# Designing an antibody Fv against a DUF2795 domain-containing protein

The target is a DUF2795 domain-containing protein from the Terrabacteria group.

Target sequence: MDRLNETAGSFKPGELRKFTEGVSWPIGKDDLAAIMKQNGAPDGLVAKVQEADIDQFQDQNELMSKTGI

Starting Fv, numbered sequentially along each chain: VH: EVQLVESGGGLVQPGGSLRLSCAASGFTLSDGTIHWVRQAPGKGLEWVARIHLITGNKRYADSVKGRFTISADTSKNTAYLQMNSLRAEDTAVYYCARSGRIGGRYVGAMEYWGQGTLVTVSS VL: DIQMTQSPSSLSASVGDRVTITCRASQDLSTSSSNRLAWYQQKPGKAPKLLIYWASNLQSGVPSRFSGSGSGTDFTLTISSLQPEDFATYYCQQLGISPRTFGQGTKVEIK

Co-folded model of the target and the binder:
Amino acid sequence: MDRLNETAGSFKPGELRKFTEGVSWPIGKDDLAAIMKQNGAPDGLVAKVQEADIDQFQDQNELMSKTGI
Amino acid sequence: EVQLVESGGGLVQPGGSLRLSCAASGFTLSDGTIHWVRQAPGKGLEWVARIHLITGNKRYADSVKGRFTISADTSKNTAYLQMNSLRAEDTAVYYCARSGRIGGRYVGAMEYWGQGTLVTVSS
Amino acid sequence: DIQMTQSPSSLSASVGDRVTITCRASQDLSTSSSNRLAWYQQKPGKAPKLLIYWASNLQSGVPSRFSGSGSGTDFTLTISSLQPEDFATYYCQQLGISPRTFGQGTKVEIK
């Protein structure tokens, strides 16, 4: 079964760190989305980042807080 | 020299349409974000819209949502603002501006601005 | 949306004076190390020019008499010794969310 089918939008911090590898914080939301897509993040996760009501993220904790992942 | 030059402003009747252009020179529109910011006569600055040049992600002020469309054509080094269903309150000088990195860091502030193009919506 | 309120709306000052302009945000703009705020200068008939980003970082080419301070919701632009070329309107802008709202502006007139 696909891991995403079990819990929508739920990712462990270690998995998120992989998708954000190479990010220099702070980073603009759309720049982050581009890097995460390049690092193999699922389209649903990238969409949550793009939909967040914030224009930039200061670190990974803020990314998790503002996107609910 | 880095420049942004707006064009396409003019006089239009309410309900009409205009397309503004923002041509870049001295650099390539390949990353960062292009914004449109307007200023009504004698008034302050109002943010209107933005487009991210890599992802194509767009955002609009509520006052223009559904009527204005921001776009970019990187092959022409130009961004656009299509303005439909224009109203008297859309009368303003329209600036384009670019935000992105300063010194290799994301900053988000609008470092480069064009000189503006006047849009007058009058019956 | 985040509302940005500047004070005063206008002021008159002499060359050499210290000028202080304030900006208040309706929401906290702080990060762990900085604040999501910029200041711009606009001279009559011209486009805005970036002065300060992240509340206190001076943009390259901006004279050192300009400085920014403050945190959270309250911010200040200071001109330590006003010069004739500083006649302009000054705007703060929050950088955290869209719409990227501006303050209403502060017009500085030279006596």

All structures and binding effects described here are computed, not measured.

## The light-chain CDR-L3 and CDR-L1 loops

Round 1 makes light-chain S98T in CDR-L3, and I'd call it a predicted winner for binding the target. Serine hydrogen-bonds to the target's loop residue D55 through both backbone and side chain, and threonine does the same. The contacts therefore do not explain the gain, although threonine's branched side chain may hold the hydroxyl more steadily. This variant becomes the current lead.

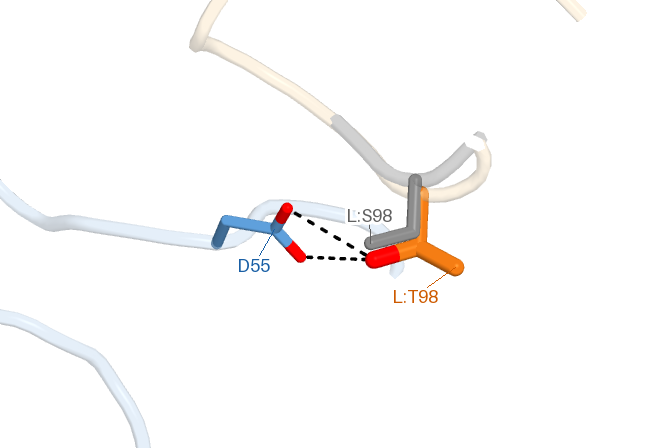
Light-chain S98T beside target D55, with the old side chain in gray, the new one in orange and the target in blue. These views use one predicted model apiece and draw its polar contacts as dashes; the text counts only contacts that most of the models share.

Round 2 introduces light-chain R36Q/I97H, which sharply lowers predicted affinity. In the current lead, R36 of CDR-L1 rests against the target's Q56 and forms a salt bridge with its helical E62, while I97 of CDR-L3 only grazes target residues D53, I54 and D55. The variant has no reliable modelled pose. Losing the salt bridge is a plausible cause, but the paired substitutions cannot be judged separately.

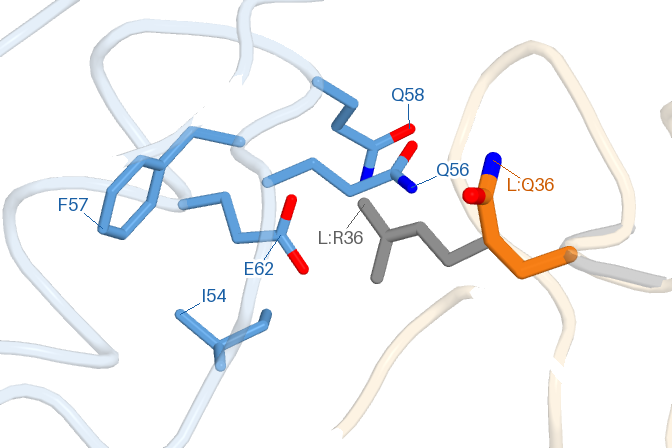
Light-chain R36Q, laid onto the earlier design's pose, near target Q56, Q58 and E62.

Round 3 tests light-chain S32R in CDR-L1, and the computed verdict is a loss. Serine hydrogen-bonds to the target's Q58 through backbone and side chain. Arginine keeps the backbone bond but trades the other for a salt bridge with the target's D59. In this setting, the new charge pair apparently fails to repay what serine provides, so S32 stays.

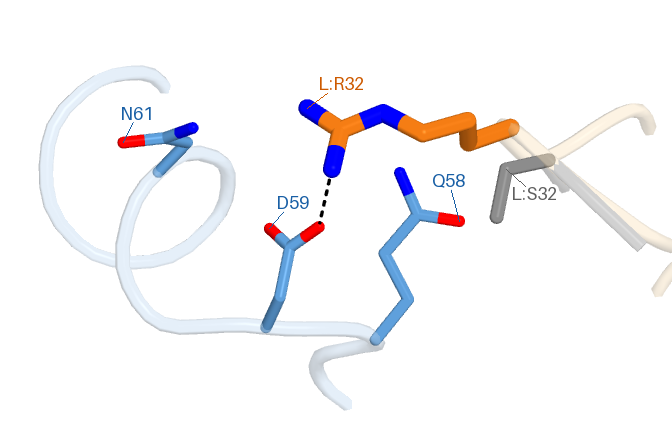
Light-chain S32R with target Q58, D59 and N61.

Round 4 combines light-chain R36Y/T98V, which I'd call a heavy loser for predicted binding. Tyrosine lacks the charge that R36 offers the target's E62, and valine has threonine's shape without the hydroxyl that bonds to the target's D55. No dependable pose emerges, and either change could be responsible.

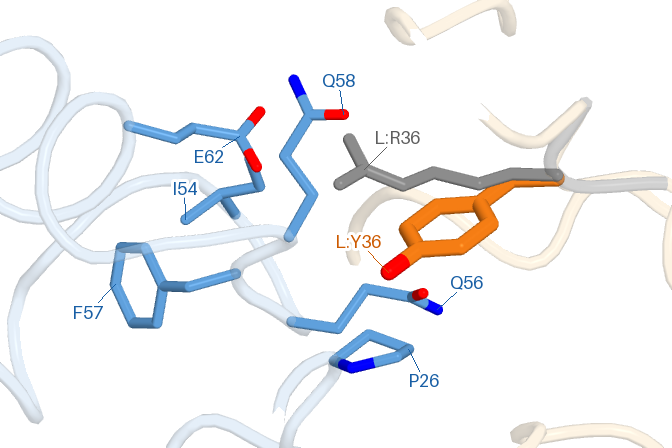
Light-chain R36Y, placed on the earlier design's pose, with target residues including Q56, Q58 and E62.

In round 5, introducing light-chain R100E greatly decreases predicted affinity. R100, in CDR-L3, lies against the target's D55 and forms a salt bridge with it. The variant cannot be placed with confidence, but the likely chemistry is simple: glutamate replaces an attraction with repulsion between carboxylates. R100 is retained.

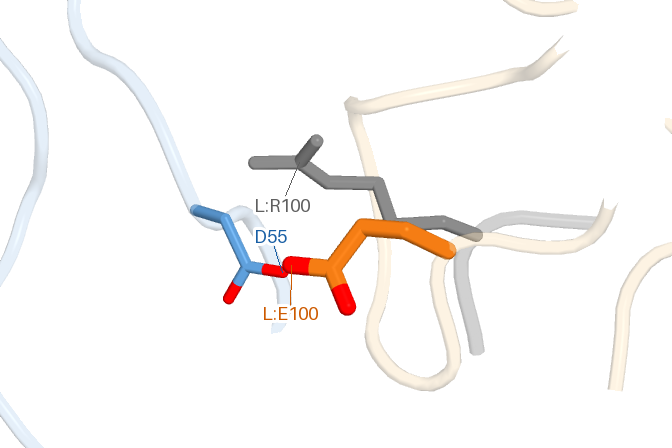
Light-chain R100E beside target D55.

## The target's D30–D31 helix and D53–Q58 loop

Round 6 pairs heavy-chain H52L with light-chain T98P, and the computed verdict is a large loss. Heavy-chain H52, in CDR-H2, sits against the target's D30 and D31 and hydrogen-bonds to D31, a bond leucine's side chain cannot make. Proline at light-chain 98 has neither a hydroxyl nor a backbone NH to offer the target's D55. With no trustworthy pose, both remain suspects.

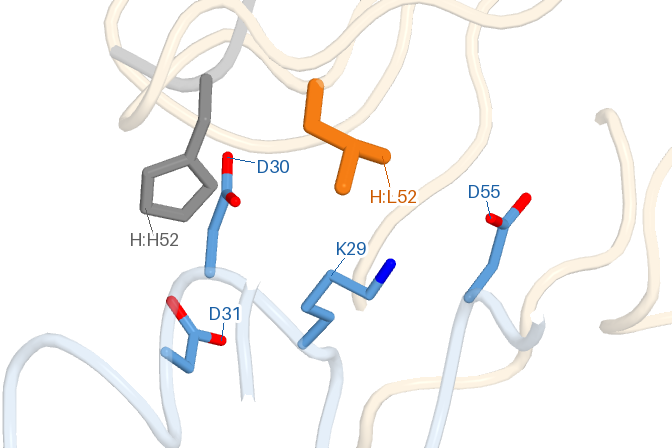
Heavy-chain H52L near target K29, D30, D31 and D55.

Round 7 brings light-chain S33T/I97K, and I'd call the pair a winner for predicted binding. In CDR-L1, S33 has no stable contact with the target, whereas T33 hydrogen-bonds to its Q58. In CDR-L3, the glancing isoleucine gives way to a lysine that lies along the target's D53 and forms a salt bridge with it.

Nearby, light-chain T31 gains a hydrogen bond to the target's Q58, and light-chain W54 loses its contact with the target's Q56. Turning underused positions into polar partners probably helps, though neither substitution can take the credit alone. Both enter the current lead.

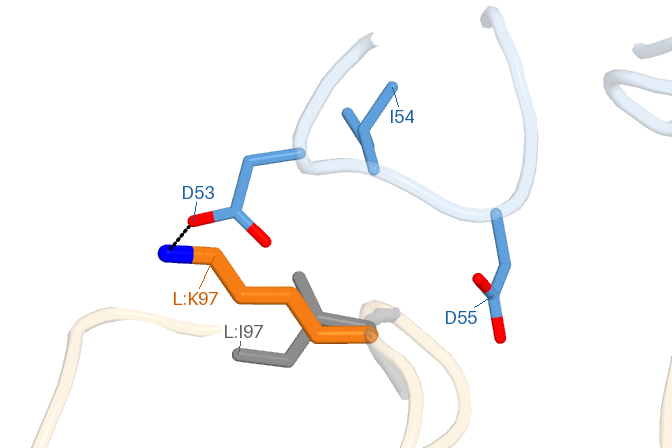
Light-chain I97K beside target D53, I54 and D55.

In round 8, heavy-chain N57D in CDR-H2 steeply reduces predicted affinity. Asparagine rests against the target's D30. Aspartate keeps that contact but brings a negative charge close to the target's carboxylate. Because the two side chains are nearly the same shape, repulsion is the likely explanation, and N57 stays.

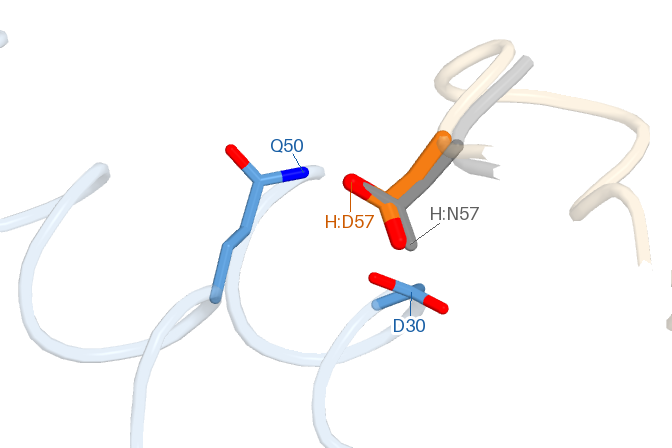
Heavy-chain N57D with target D30 and Q50.

## Side-chain size and charge across both chains

Round 9 tests light-chain W54L in CDR-L2, and the prediction is a large loss. In the current lead, the tryptophan lies against the target's loop residue P26. Proline rings sit well on aromatic faces, and the smaller leucine may be unable to supply that surface. This remains an inference, since the variant yields no reliable pose.

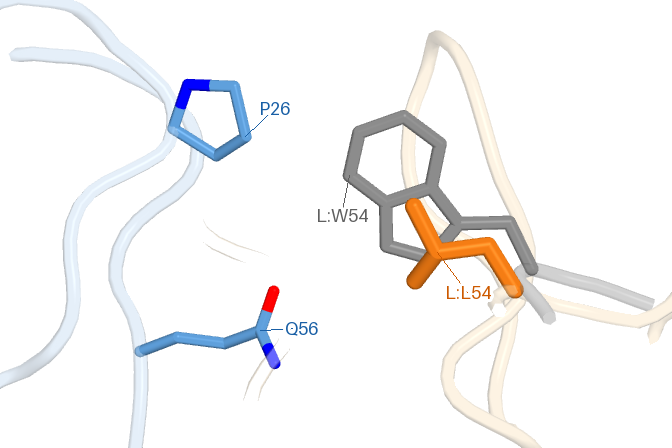
Light-chain W54L near target P26 and Q56.

Round 10 makes light-chain R36I, which I'd call a severe loser for predicted binding. Arginine both contacts the target's Q56 and reaches its E62 with a positive charge, while isoleucine is short, branched and nonpolar. The complex is again too uncertain to inspect, but this time the loss belongs to position 36 alone.

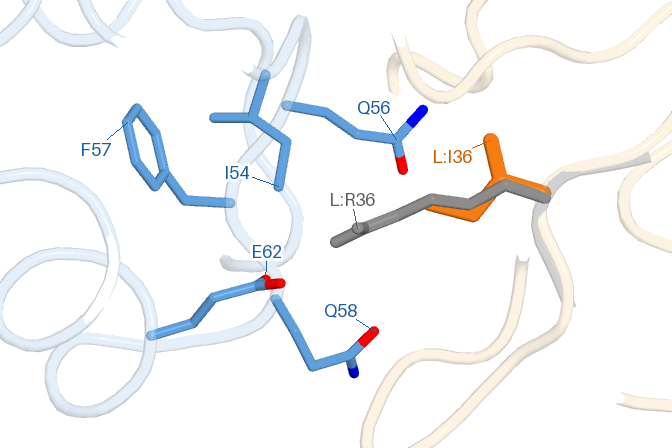
Light-chain R36I, overlaid on the earlier design's pose, near target Q56, Q58 and E62.

In round 11, introducing heavy-chain H52R cuts predicted affinity sharply. Arginine might seem a natural partner for the target's D30 and D31, yet no credible pose results. Histidine's compact ring may fit against these residues and bond to D31 in a way the longer side chain cannot. Complementary charge is evidently not enough here, and H52 stays.

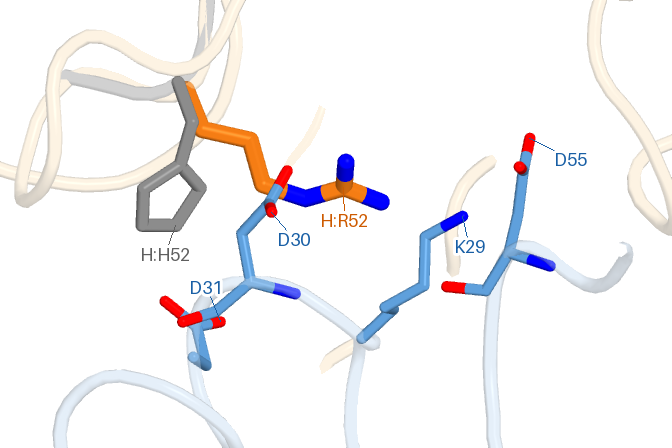
Heavy-chain H52R, set onto the earlier design's pose, near target K29, D30, D31 and D55.

Round 12 takes light-chain R36Y by itself, and the computed verdict is a large loss. Tyrosine lies against the target's Q56 and Q58 and hydrogen-bonds to its E62, so the site is still occupied. What disappears is the salt bridge. Glutamine, isoleucine and tyrosine all lack arginine's charge, and every variant carrying one fares much worse, which suggests that the charge matters. The current lead keeps R36.

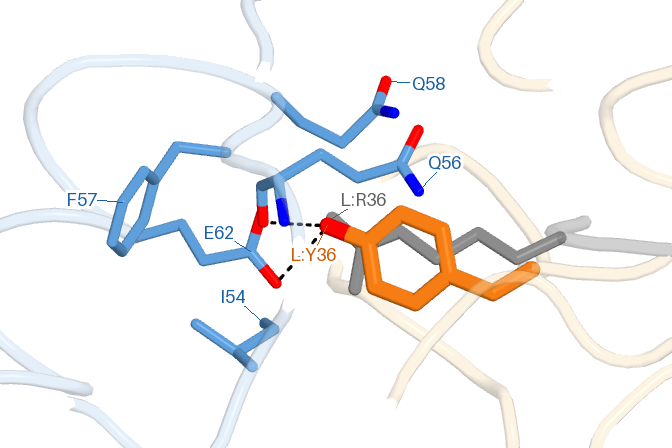
Light-chain R36Y with target residues including Q56, Q58 and E62.

## Around the target's D55–D59 stretch

Round 13 makes light-chain T98E, and I'd call it a major loser for predicted binding. Threonine's hydrogen bonds to the target's D55 are replaced by a close approach between negative charges. The disturbance spreads: heavy-chain R50 loses its salt bridge with that same D55, while light-chain T31 and L95 lose their hydrogen bonds to the target's Q58 and Q56, respectively. Repulsion at this position seems to unsettle the surrounding network.

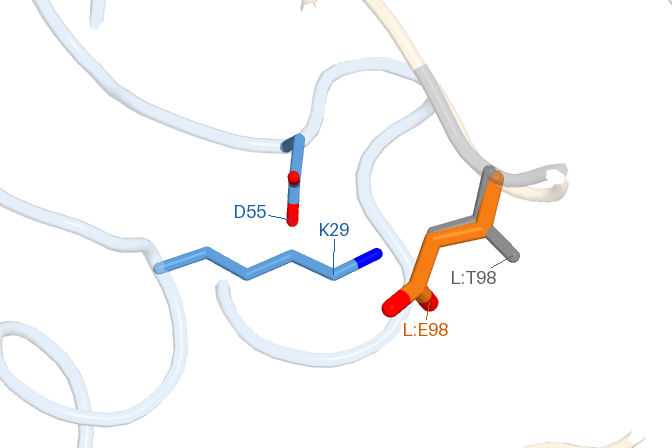
Light-chain T98E near target K29 and D55.

In round 14, light-chain L95A in CDR-L3 greatly weakens predicted binding and leaves no dependable pose. L95 hydrogen-bonds to the target's Q56 through its backbone, which alanine could also do, so that contact does not explain the result. The leucine side chain may support the loop's shape, and it is retained.

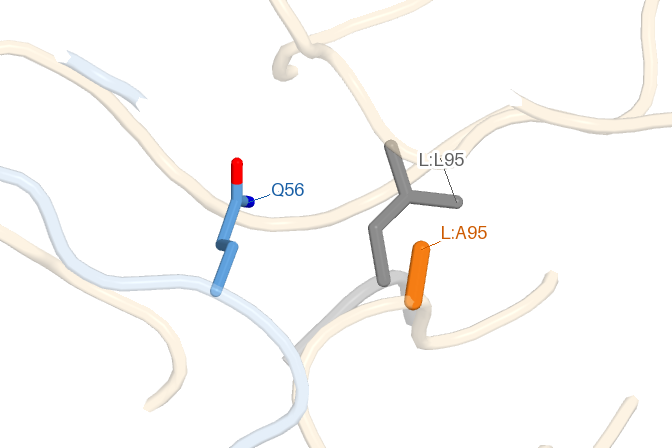
Light-chain L95A beside target Q56.

Round 15 joins heavy-chain R59K with light-chain R100E, and the computed verdict is a large loss, without a reliable pose. Heavy-chain R59, in CDR-H2, hydrogen-bonds to the backbone of the target's Q50 while sitting near the like charge of its K29. Light-chain R100E removes the partner for the target's D55 and is already very damaging alone in round 5. We therefore learn little about lysine at heavy-chain 59.

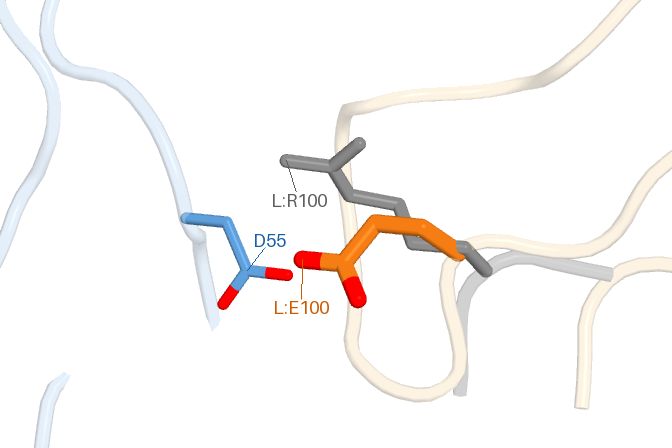
Light-chain R100E next to target D55.

Round 16 returns to light-chain S32R, and I'd call it a predicted winner on the current lead. Here S32 only brushes the target's Q58 and D59. Arginine makes a backbone hydrogen bond to Q58 and a salt bridge with D59, although light-chain T31 loses its hydrogen bond to Q58.

Compare round 3, where arginine makes the same contacts but displaces a well-bonded serine. With light-chain S33T/I97K in place, serine contributes little, so there is probably less to give up. A substitution's value depends on its background, and this time S32R is carried forward.

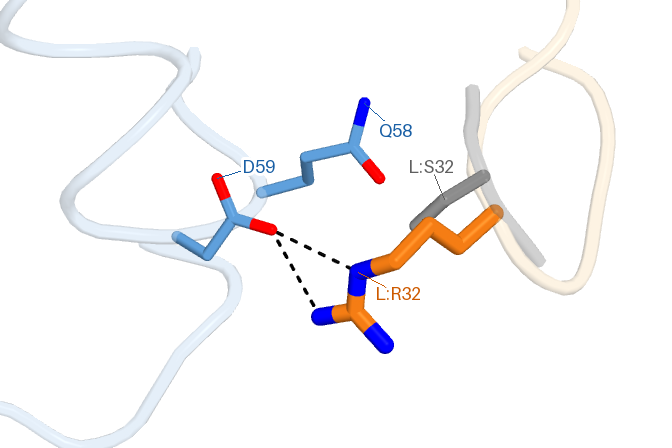
Light-chain S32R with target Q58 and D59.

## What the target asks of a binder

The best design carries light-chain S32R/S33T/I97K/S98T and an unchanged heavy chain. It is predicted to bind far better than the starting Fv, with moderate confidence in the modelled interface.

Final sequence: VH: EVQLVESGGGLVQPGGSLRLSCAASGFTLSDGTIHWVRQAPGKGLEWVARIHLITGNKRYADSVKGRFTISADTSKNTAYLQMNSLRAEDTAVYYCARSGRIGGRYVGAMEYWGQGTLVTVSS VL: DIQMTQSPSSLSASVGDRVTITCRASQDLSTRTSNRLAWYQQKPGKAPKLLIYWASNLQSGVPSRFSGSGSGTDFTLTISSLQPEDFATYYCQQLGKTPRTFGQGTKVEIK

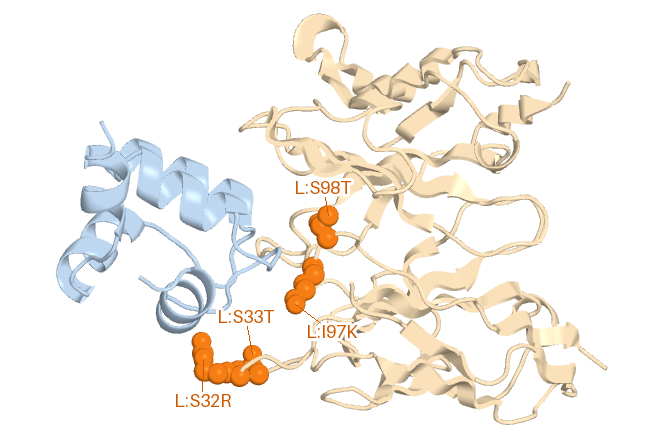
The whole final complex, with the target in pale blue, the binder in pale orange and side chains that differ from the start as orange spheres.

The predictions favor well-placed positive charges and hydrogen-bond donors against this largely acidic surface. The target's D55 is a hub, engaged by heavy-chain R50, light-chain R100, the backbone of light-chain G96 and a small hydroxyl side chain at light-chain 98, preferably threonine. Arginine at light-chain 36 is favored for the target's E62. Light-chain K97, facing the target's D53, is favored together with light-chain T33, and in that background light-chain R32 is a useful partner for the target's D59.

Elsewhere, shape appears to matter. The models prefer histidine at heavy-chain 52 and neutral asparagine at heavy-chain 57 against the target's D30–D31 patch, tryptophan at light-chain 54 against its P26, and leucine at light-chain 95. Heavy-chain Y106 covers the target's I27, G28 and Q56, but no round tests it.

The predictions argue against acidic residues at heavy-chain 57 or light-chain 98 and 100, against neutralizing light-chain 36, and against shrinking light-chain 54 or 95. They also caution against adding arginine merely because an aspartate is near: the favored additions of charge come at positions that are making little contact.